Nanobody variants against a bacterial DUF4258 domain-containing protein

The surface this nanobody covered on the bacterial DUF4258 domain-containing protein had two parts. One was an exposed strand edge, which paired with the binder's backbone around CDR2. Beside it lay a patch of helices and loops that mixed hydrophobic and charged side chains, where both CDR2 and CDR3 rested.

Target sequence: MGRRDCFMTMVDSPMMEFTLSKHAEDTMREREIDFAWLVATMEAPEATELHPDDSTLIYAFRRIPEFGNRVLRVVYNQTRTPPHIVTAYFDRTAGGKL

Starting nanobody: DVQLVESGGGLVQPGGSLRLSCAASGFTISTYTMGWFRQAPGKEREFIGAIIRGRDWKLYAVSEKGRFTISRDNSKNTLYLQMNSLRPEDTAVYYCAASRGTLFPWDPGPYDYWGQGTLVTVSS

The predicted pose of the binder on its target:
């Protein structure tokens, strides 16, 4: 039993757990979105927004330095355990706002 | 030589639990994305979950619905799969796999190294 078990047992620090929808899997494969970029966005978003019509969904945004500082948007449902990723894609309109 | 060896499979009754182990040699598992897959007779390999290289970020297949837990013990260079509330449809050969990248960890294609598999049978 390590330190993690005593202090951080439900989530290995800085570990996150999640699932992906089939749509997210297909989109990330088609667009060659590295899973590490999704993880970085979930762990340290530069901005978040609640979906205006569905309070279970959150948008998370992060610039991806490895990909020209383009803004990755991740859409996820935080009411699920673990959180469920609905989709991820590069948001062309968000780049100037971050 | 790079090698992955699964163990811990066997016969278990519905509702039971098993812990599978995947001992790695020839590389350090923390520098690889490590995944668990399974394959039932006549079906494609099915993703269970993965831990992304370098950090302990975990991705799980939606179908497992919180019954399975992936963990890693870097001091033993071993990956684990804890399976609870087992059902007959969980009967399959279970494989661990390793990839140097972080692309598409749910897809078997990026994985370069595979274990031989360990059979799990869930039956009364």
């Amino acid at each position: 039993m390590g330190r993690r078990d005593c202090f951080m047992t439900m989530v290995d620090s800085p570990m996150m757990e999640f699932t992906l929808s089939k749509h997210a899997e297909d989109t990330m494969r088609e667009r060659e979105i590295d899973f590490a970029w999704l993880v970085a966005t979930m762990e340290a978003p530069e901005a978040t927004e609640l979906h205006p019509d569905d309070s279970t969904l959150i948008y998370a945004f992060r610039r991806i330095p490895e990909f020209g500082n383009r803004v990755l948007r991740v859409v996820y449902n935080q009411t699920r355990t673990p959180p469920h990723i609905v989709t991820a894609y590069f948001d062309r309109t968000a780049g100037g706002k971050l | 030589d790079v090698q992955l060896v699964e163990s811990g499979g066997g016969l278990v009754q519905p509702g039971g639990s098993l812990r599978l182990s995947c001992a790695a040699s020839g590389f350090t598992i923390s520098t690889y994305t490590m995944g668990w897959f399974r394959q039932a007779p006549g079906k494609e390999r099915e993703f269970i979950g993965a831990i992304i290289r370098g950090r302990d970020w975990k991705l799980y297949a939606v179908s497992e619905k919180g019954r399975f837990t992936i963990s890693r013990d870097n001091s033993k260079n071993t990956l684990y799969l804890q399976m609870n509330s087992l059902r007959p449809e969980d009967t399959a050969v279970y494989y661990c796999a390793a990839s140097r990248g972080t692309l598409f960890p749910w897809d078997p294609g990026p994985y370069d190294y595979w274990g031989q598999g360990t059979l799990v049978t869930v039956s009364s």

All structures here were computer models of the target with its binder, and all binding outcomes were predicted from them rather than measured. Residues are numbered sequentially along each chain, without an antibody numbering scheme. Every edit was made in the binder, and each mutant was compared with the working design, meaning the best one up to that point.

1. W106->R changed a CDR3 tryptophan that lay against target L20, E25, M28 and F35. The calculation strongly disfavored the mutant. No reliable binding arrangement emerged, so the arginine's contacts could not be read. Probably a flexible, charged side chain was a poor substitute for a broad ring on this largely hydrophobic patch.

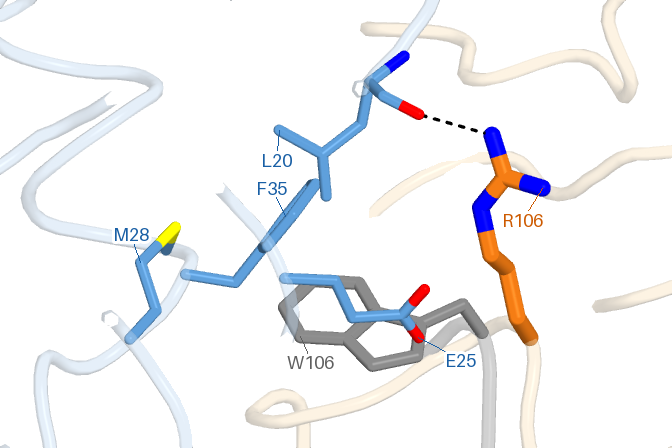
W106->R beside target L20, E25, M28 and F35, with the old side chain gray, the new one orange and target residues blue. In every panel, a dashed line is a polar contact in that particular model; some don't hold up in repeat predictions, and the text doesn't count them.

2. D56->E lengthened an acidic CDR2 side chain that touched target M15. This edit was favored and entered the working design. Glutamate touched the same methionine. Its extra methylene may have improved the fit, but the contacts alone did not explain the gain.

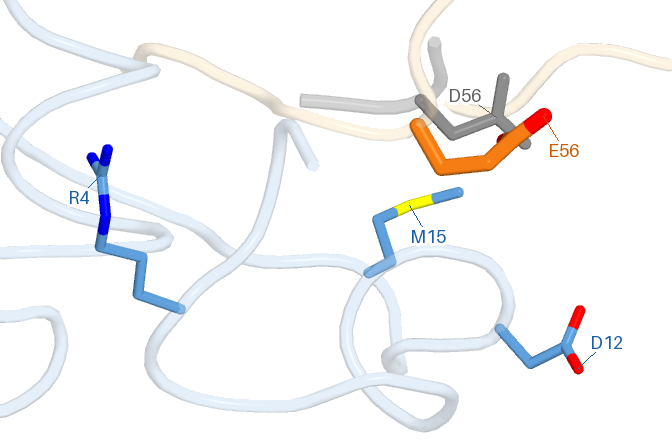
D56->E with target R4, D12 and M15.

3. W57->V shrank a CDR2 residue that spanned target M16, F18, V39, M42 and E43. The calculation favored valine, and it was carried forward with E56. It reached only target F18 and V39, while binder E56 gained a backbone hydrogen bond to target M16. A small, beta-branched residue suits a strand and may have let the two backbones pair more closely.

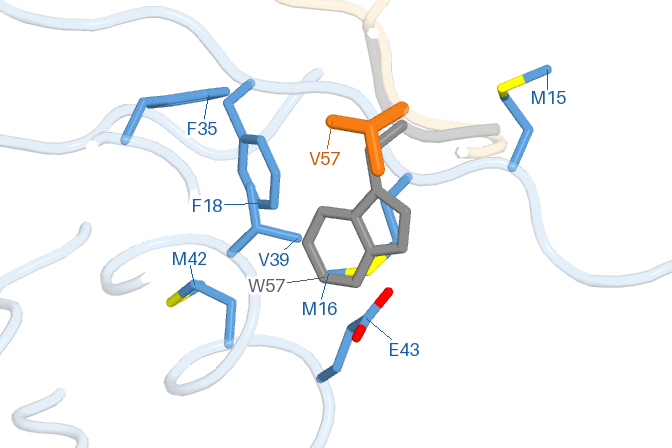
W57->V among target M16, F18, V39, M42 and E43.

4. W106->R was made in the design carrying E56 and V57, where the tryptophan still covered target L20, E25, M28 and F35. It was again heavily disfavored. The complex could not be modeled with confidence, suggesting that the CDR2 edits did not make up for losing the ring.

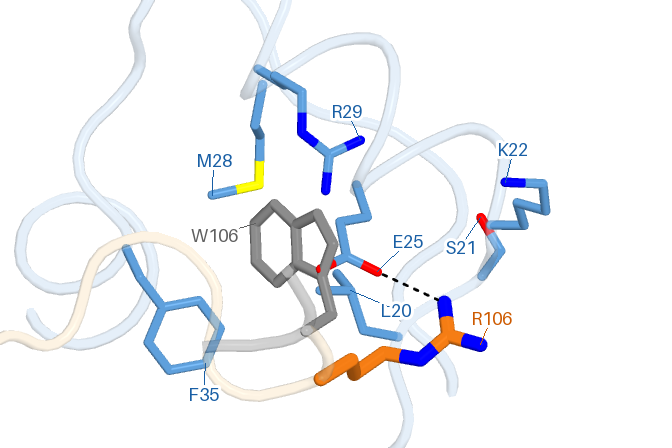
W106->R near target L20, E25, M28, R29 and F35.

5. F104->L replaced a CDR3 phenylalanine that rested on target R29 and E32. The mutant was disfavored by the calculation. Leucine held on to R29 but not E32, although binder R55 picked up target V39. A flat ring probably covered the aliphatic stems of these charged target residues better than a smaller, branched side chain did.

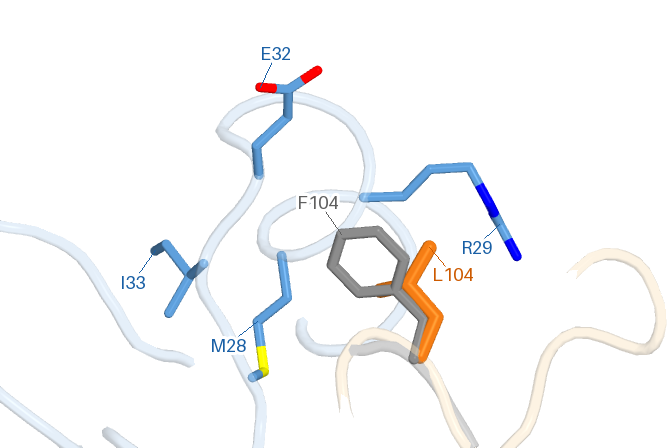
F104->L with target M28, R29, E32 and I33.

6. F104->P put proline in place of the same ring over target R29 and E32. Here the calculation disfavored the edit by a wide margin. Proline made no lasting contact with the target, though binder R55 again reached target V39. The predicted penalty seemed to grow as packing at position 104 disappeared, and proline may also have strained the loop.

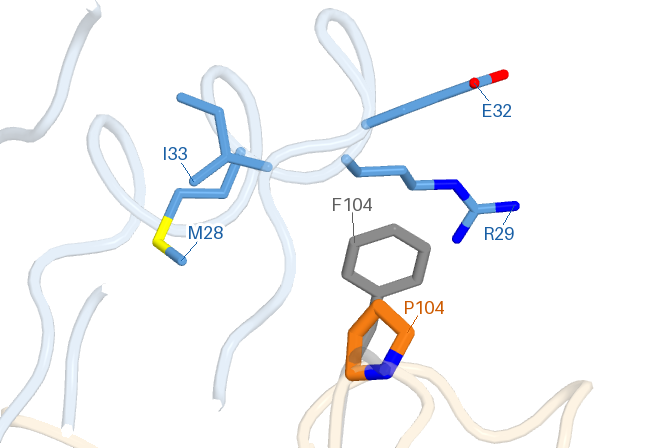
F104->P with target M28, R29, E32 and I33.

7. I52->M exchanged a CDR2 isoleucine that leaned on target F35. Methionine was favored, and joined E56 and V57 in the working design. It also leaned on F35, while binder K58 lost its contact with target M15. The contacts offered no clear reason, though an unbranched, flexible chain may have settled more easily against the ring.

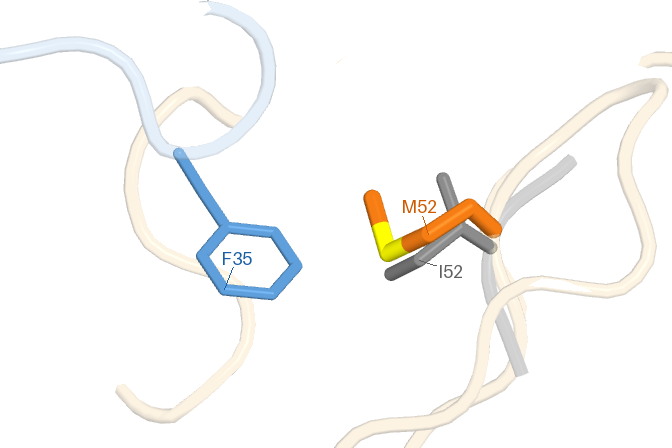
I52->M next to target F35.

8. R55->K swapped one positive residue for another in CDR2, where arginine formed a salt bridge with target E43. The calculation had no real preference, so R55 stayed. Lysine preserved the bridge and also touched target V39, which suggested that either positive group could serve.

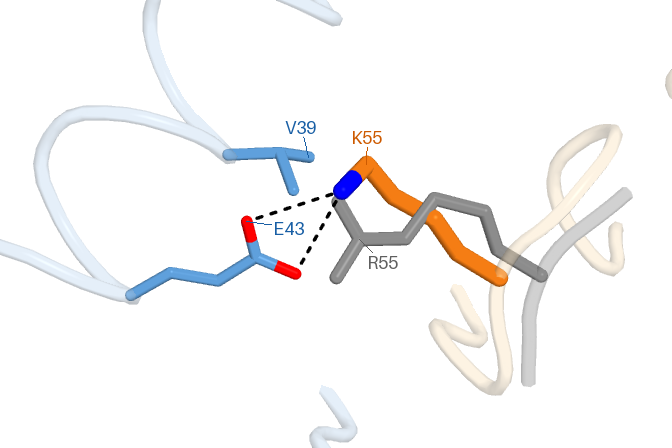
R55->K with target V39 and E43.

9. L59->Y enlarged a CDR2 leucine nestled among target F18, T19, L20 and F35. It was strongly disfavored. Yet tyrosine kept those neighbors and added a hydrogen bond to target E25, while binder V57 and K58 gained contacts with target M16 and M15, respectively. The contacts therefore did not account for the result. Crowding, or the cost of burying a hydroxyl, was a possible cause.

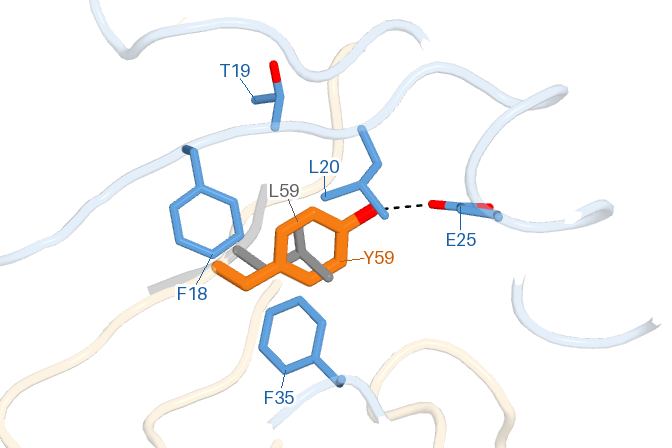
L59->Y among target F18, T19, L20, E25 and F35.

10. D107->G removed the CDR3 carboxylate that paired with target R29. The mutant was neither favored nor disfavored, and was not kept. Glycine had no stable target partner, and other contacts were reshuffled: binder T102 gained a hydrogen bond to target D34, for example, while binder L103 lost its backbone bond to target F35. The salt bridge may have been worth little, or the rearrangement may have offset its loss.

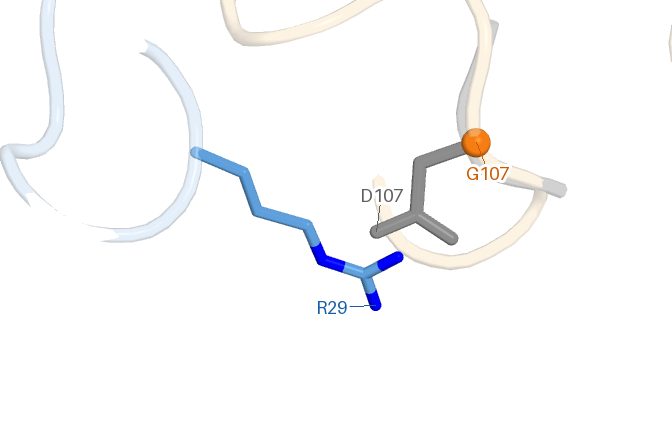
D107->G beside target R29.

11. R55->D reversed the charge of the CDR2 residue bridging to target E43. The calculation came out heavily against it. Aspartate found no steady partner, and binder E56 and K58 lost their packing against target M15 and E17. Since lysine had been tolerated, the likely trouble was a short, negative side chain facing a glutamate.

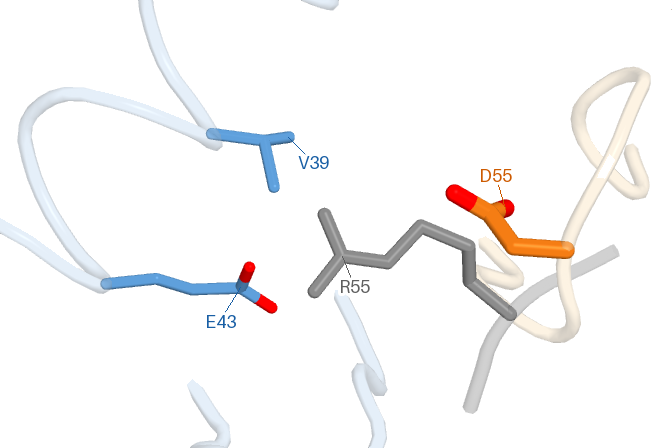
R55->D with target V39 and E43.

12. L59->I moved the branch point of the side chain lying against target F18, T19, L20 and F35. Isoleucine was disfavored, though less severely than tyrosine. It retained only L20 and F35, and binder Y60 lost its packing on target E17. New contacts from binder V57 and K58 apparently did not compensate, so shape seemed to matter here as well as hydrophobicity.

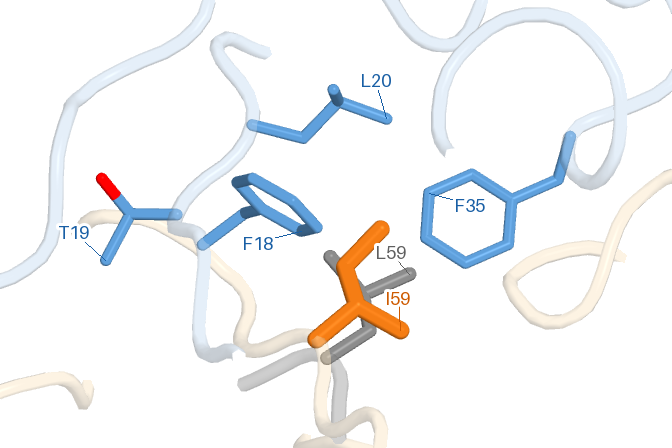
L59->I among target F18, T19, L20 and F35.

13. E56->N neutralized the CDR2 residue that touched target M15 and shared a backbone hydrogen bond with target M16. The two designs came out about level, and E56 remained. Asparagine kept both interactions and added a hydrogen bond to the backbone of target S13. A negative charge thus appeared unnecessary at this position.

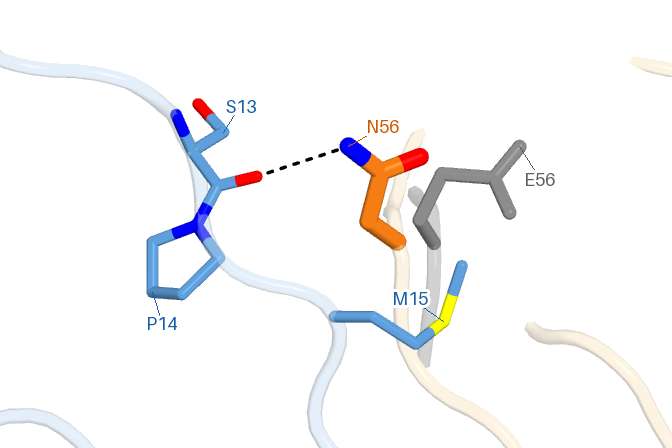
E56->N with target S13, P14 and M15.

14. W106->R was tested with M52 also in place, the tryptophan still seated on target L20, E25, M28 and F35. Once more the calculation strongly disfavored it. As before, no trustworthy complex resulted, consistent with a need for the ring in each of these backgrounds.

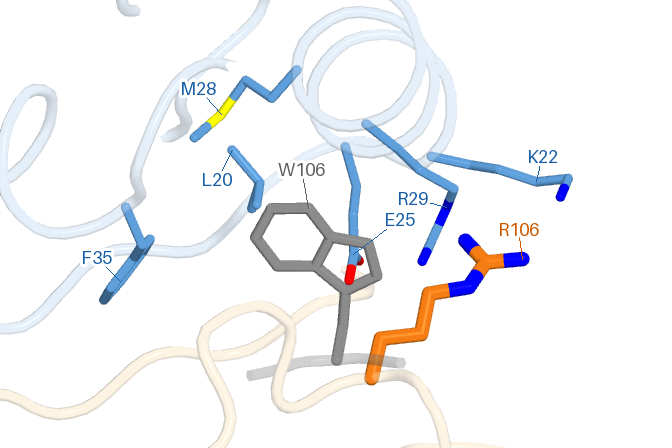
W106->R near target L20, K22, E25, M28 and F35.

15. L103->S put a small polar residue in CDR3, where leucine touched target D34 and bonded through its backbone to that of target F35. The prediction was essentially unchanged, and leucine was retained. Serine preserved both interactions and hydrogen-bonded to D34, while binder V62 reached target H84. This position may have contributed mainly through its backbone.

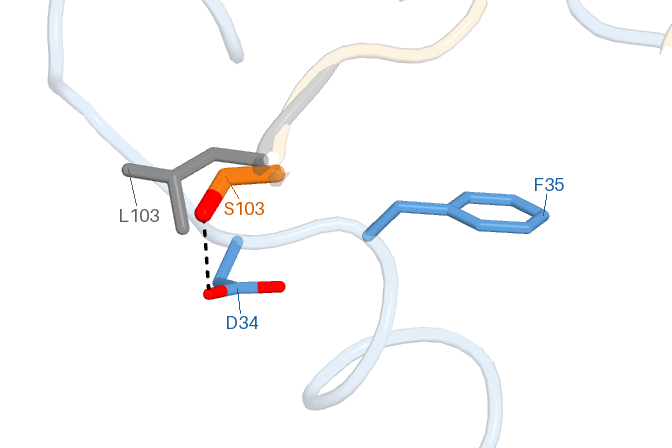
L103->S beside target D34 and F35.

16. L59->N introduced an amide of roughly leucine's size at the CDR2 position contacting target F18, T19, L20 and F35. This mutant was sharply disfavored. The binder docked differently, with asparagine hydrogen-bonding to target T9 and the backbone of target M8. The original hydrophobic site probably could not satisfy a polar group.

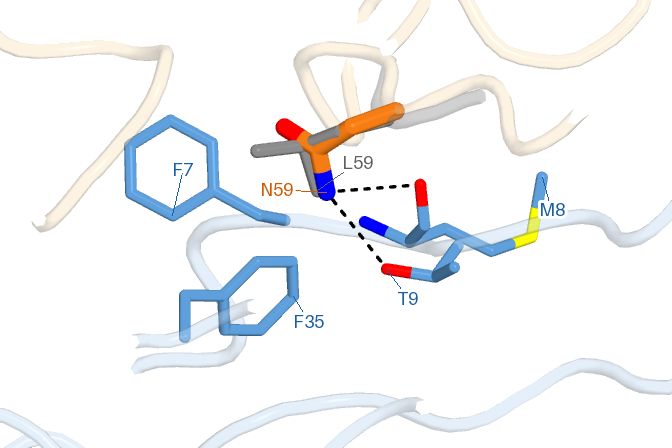
L59->N with target F7, M8, T9 and F35, the old binder superimposed on the new pose.

17. W106->H placed a smaller, more polar ring where tryptophan met target L20, E25, M28 and F35. The calculation disfavored it strongly. Histidine touched L20 and E25 and bonded to the E25 backbone, but no longer reached M28 or F35. Among other shifts, binder L103 lost its backbone bond to target F35. Together with the arginine mutants, this pointed to a need for a large hydrophobic surface.

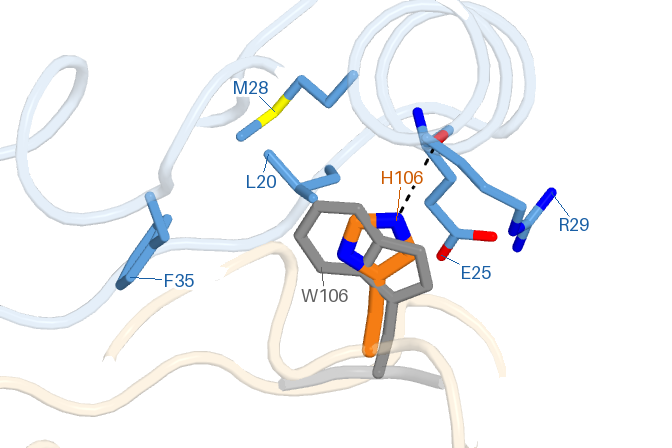
W106->H with target L20, E25, M28, R29 and F35.

18. K58->H altered a CDR2 lysine that lay along target E17 and made backbone hydrogen bonds with target M16 and F18. The edit was heavily disfavored. The binder shifted, so that histidine paired with the backbone of target T9 and touched target V11, while binder E56 left target M15 and M16. A flexible, positive chain beside acidic E17 may have helped keep the strands in register.

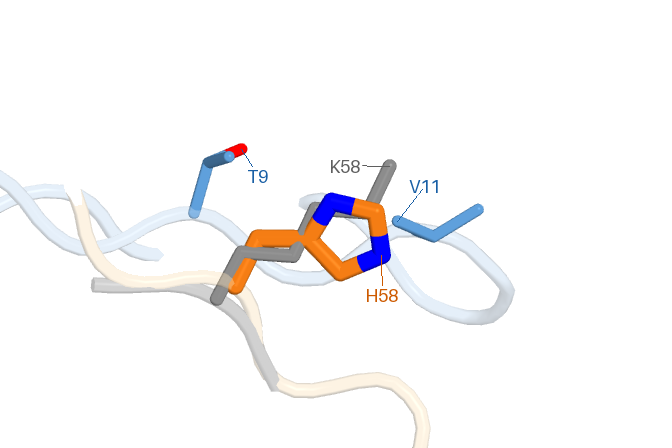
K58->H with target T9 and V11, the old binder overlaid on the new pose.

19. K58->F put a nonpolar ring in place of that lysine, alongside target M16, E17 and F18. It too was strongly disfavored by the calculation. The binder again moved, with phenylalanine against target V11 and binder Y60 pairing with the backbone of target F7. Both rings displaced the pairing, which suggested that the side chain mattered even where the hydrogen bonds came from the backbone.

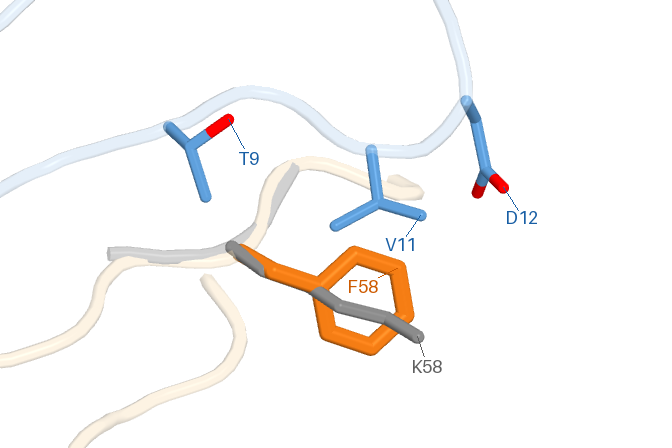
K58->F with target T9, V11 and D12, the old binder overlaid on the new pose.

The best design of the series carried I52->M + D56->E + W57->V. The calculation favored it over the starting nanobody by a large margin, and its interface was predicted with confidence.

Final nanobody: DVQLVESGGGLVQPGGSLRLSCAASGFTISTYTMGWFRQAPGKEREFIGAIMRGREVKLYAVSEKGRFTISRDNSKNTLYLQMNSLRPEDTAVYYCAASRGTLFPWDPGPYDYWGQGTLVTVSS

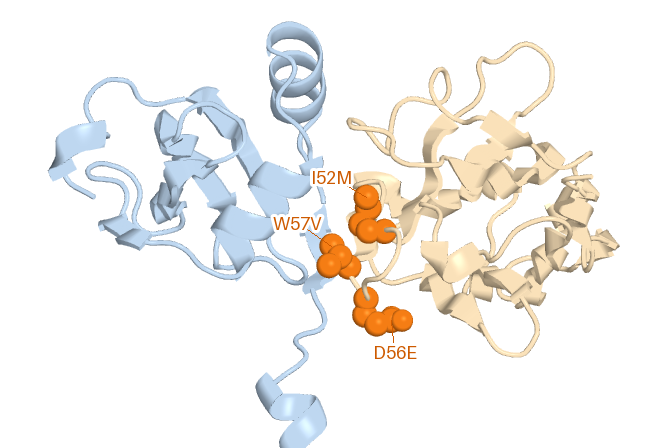
The whole final complex, with the target pale blue, the binder pale orange and the side chains changed by I52->M + D56->E + W57->V as orange spheres.

For this target, the predictions favored a binder that paired its backbone with target M16 and F18 while covering the hydrophobic surface around target L20 and F35. The main side chains were binder W106 as a broad ring, L59 as a closely fitting aliphatic residue, F104 as an aromatic over target R29 and E32, and K58 as a flexible, positive chain beside target E17. Binder position 55 did equally well with arginine or lysine opposite target E43. Around these, the calculation preferred flexible methionine at 52, compact valine at 57, and glutamate or asparagine at 56, while 103 tolerated serine and 107 glycine.

The predictions argued against arginine or histidine at 106, a bulkier, polar or differently branched residue at 59, rings at 58, an acid at 55, and leucine or especially proline at 104. Extra contacts were no guarantee of better predicted binding: tyrosine at 59 added a hydrogen bond and was disfavored, whereas valine at 57 touched less of the target and was favored.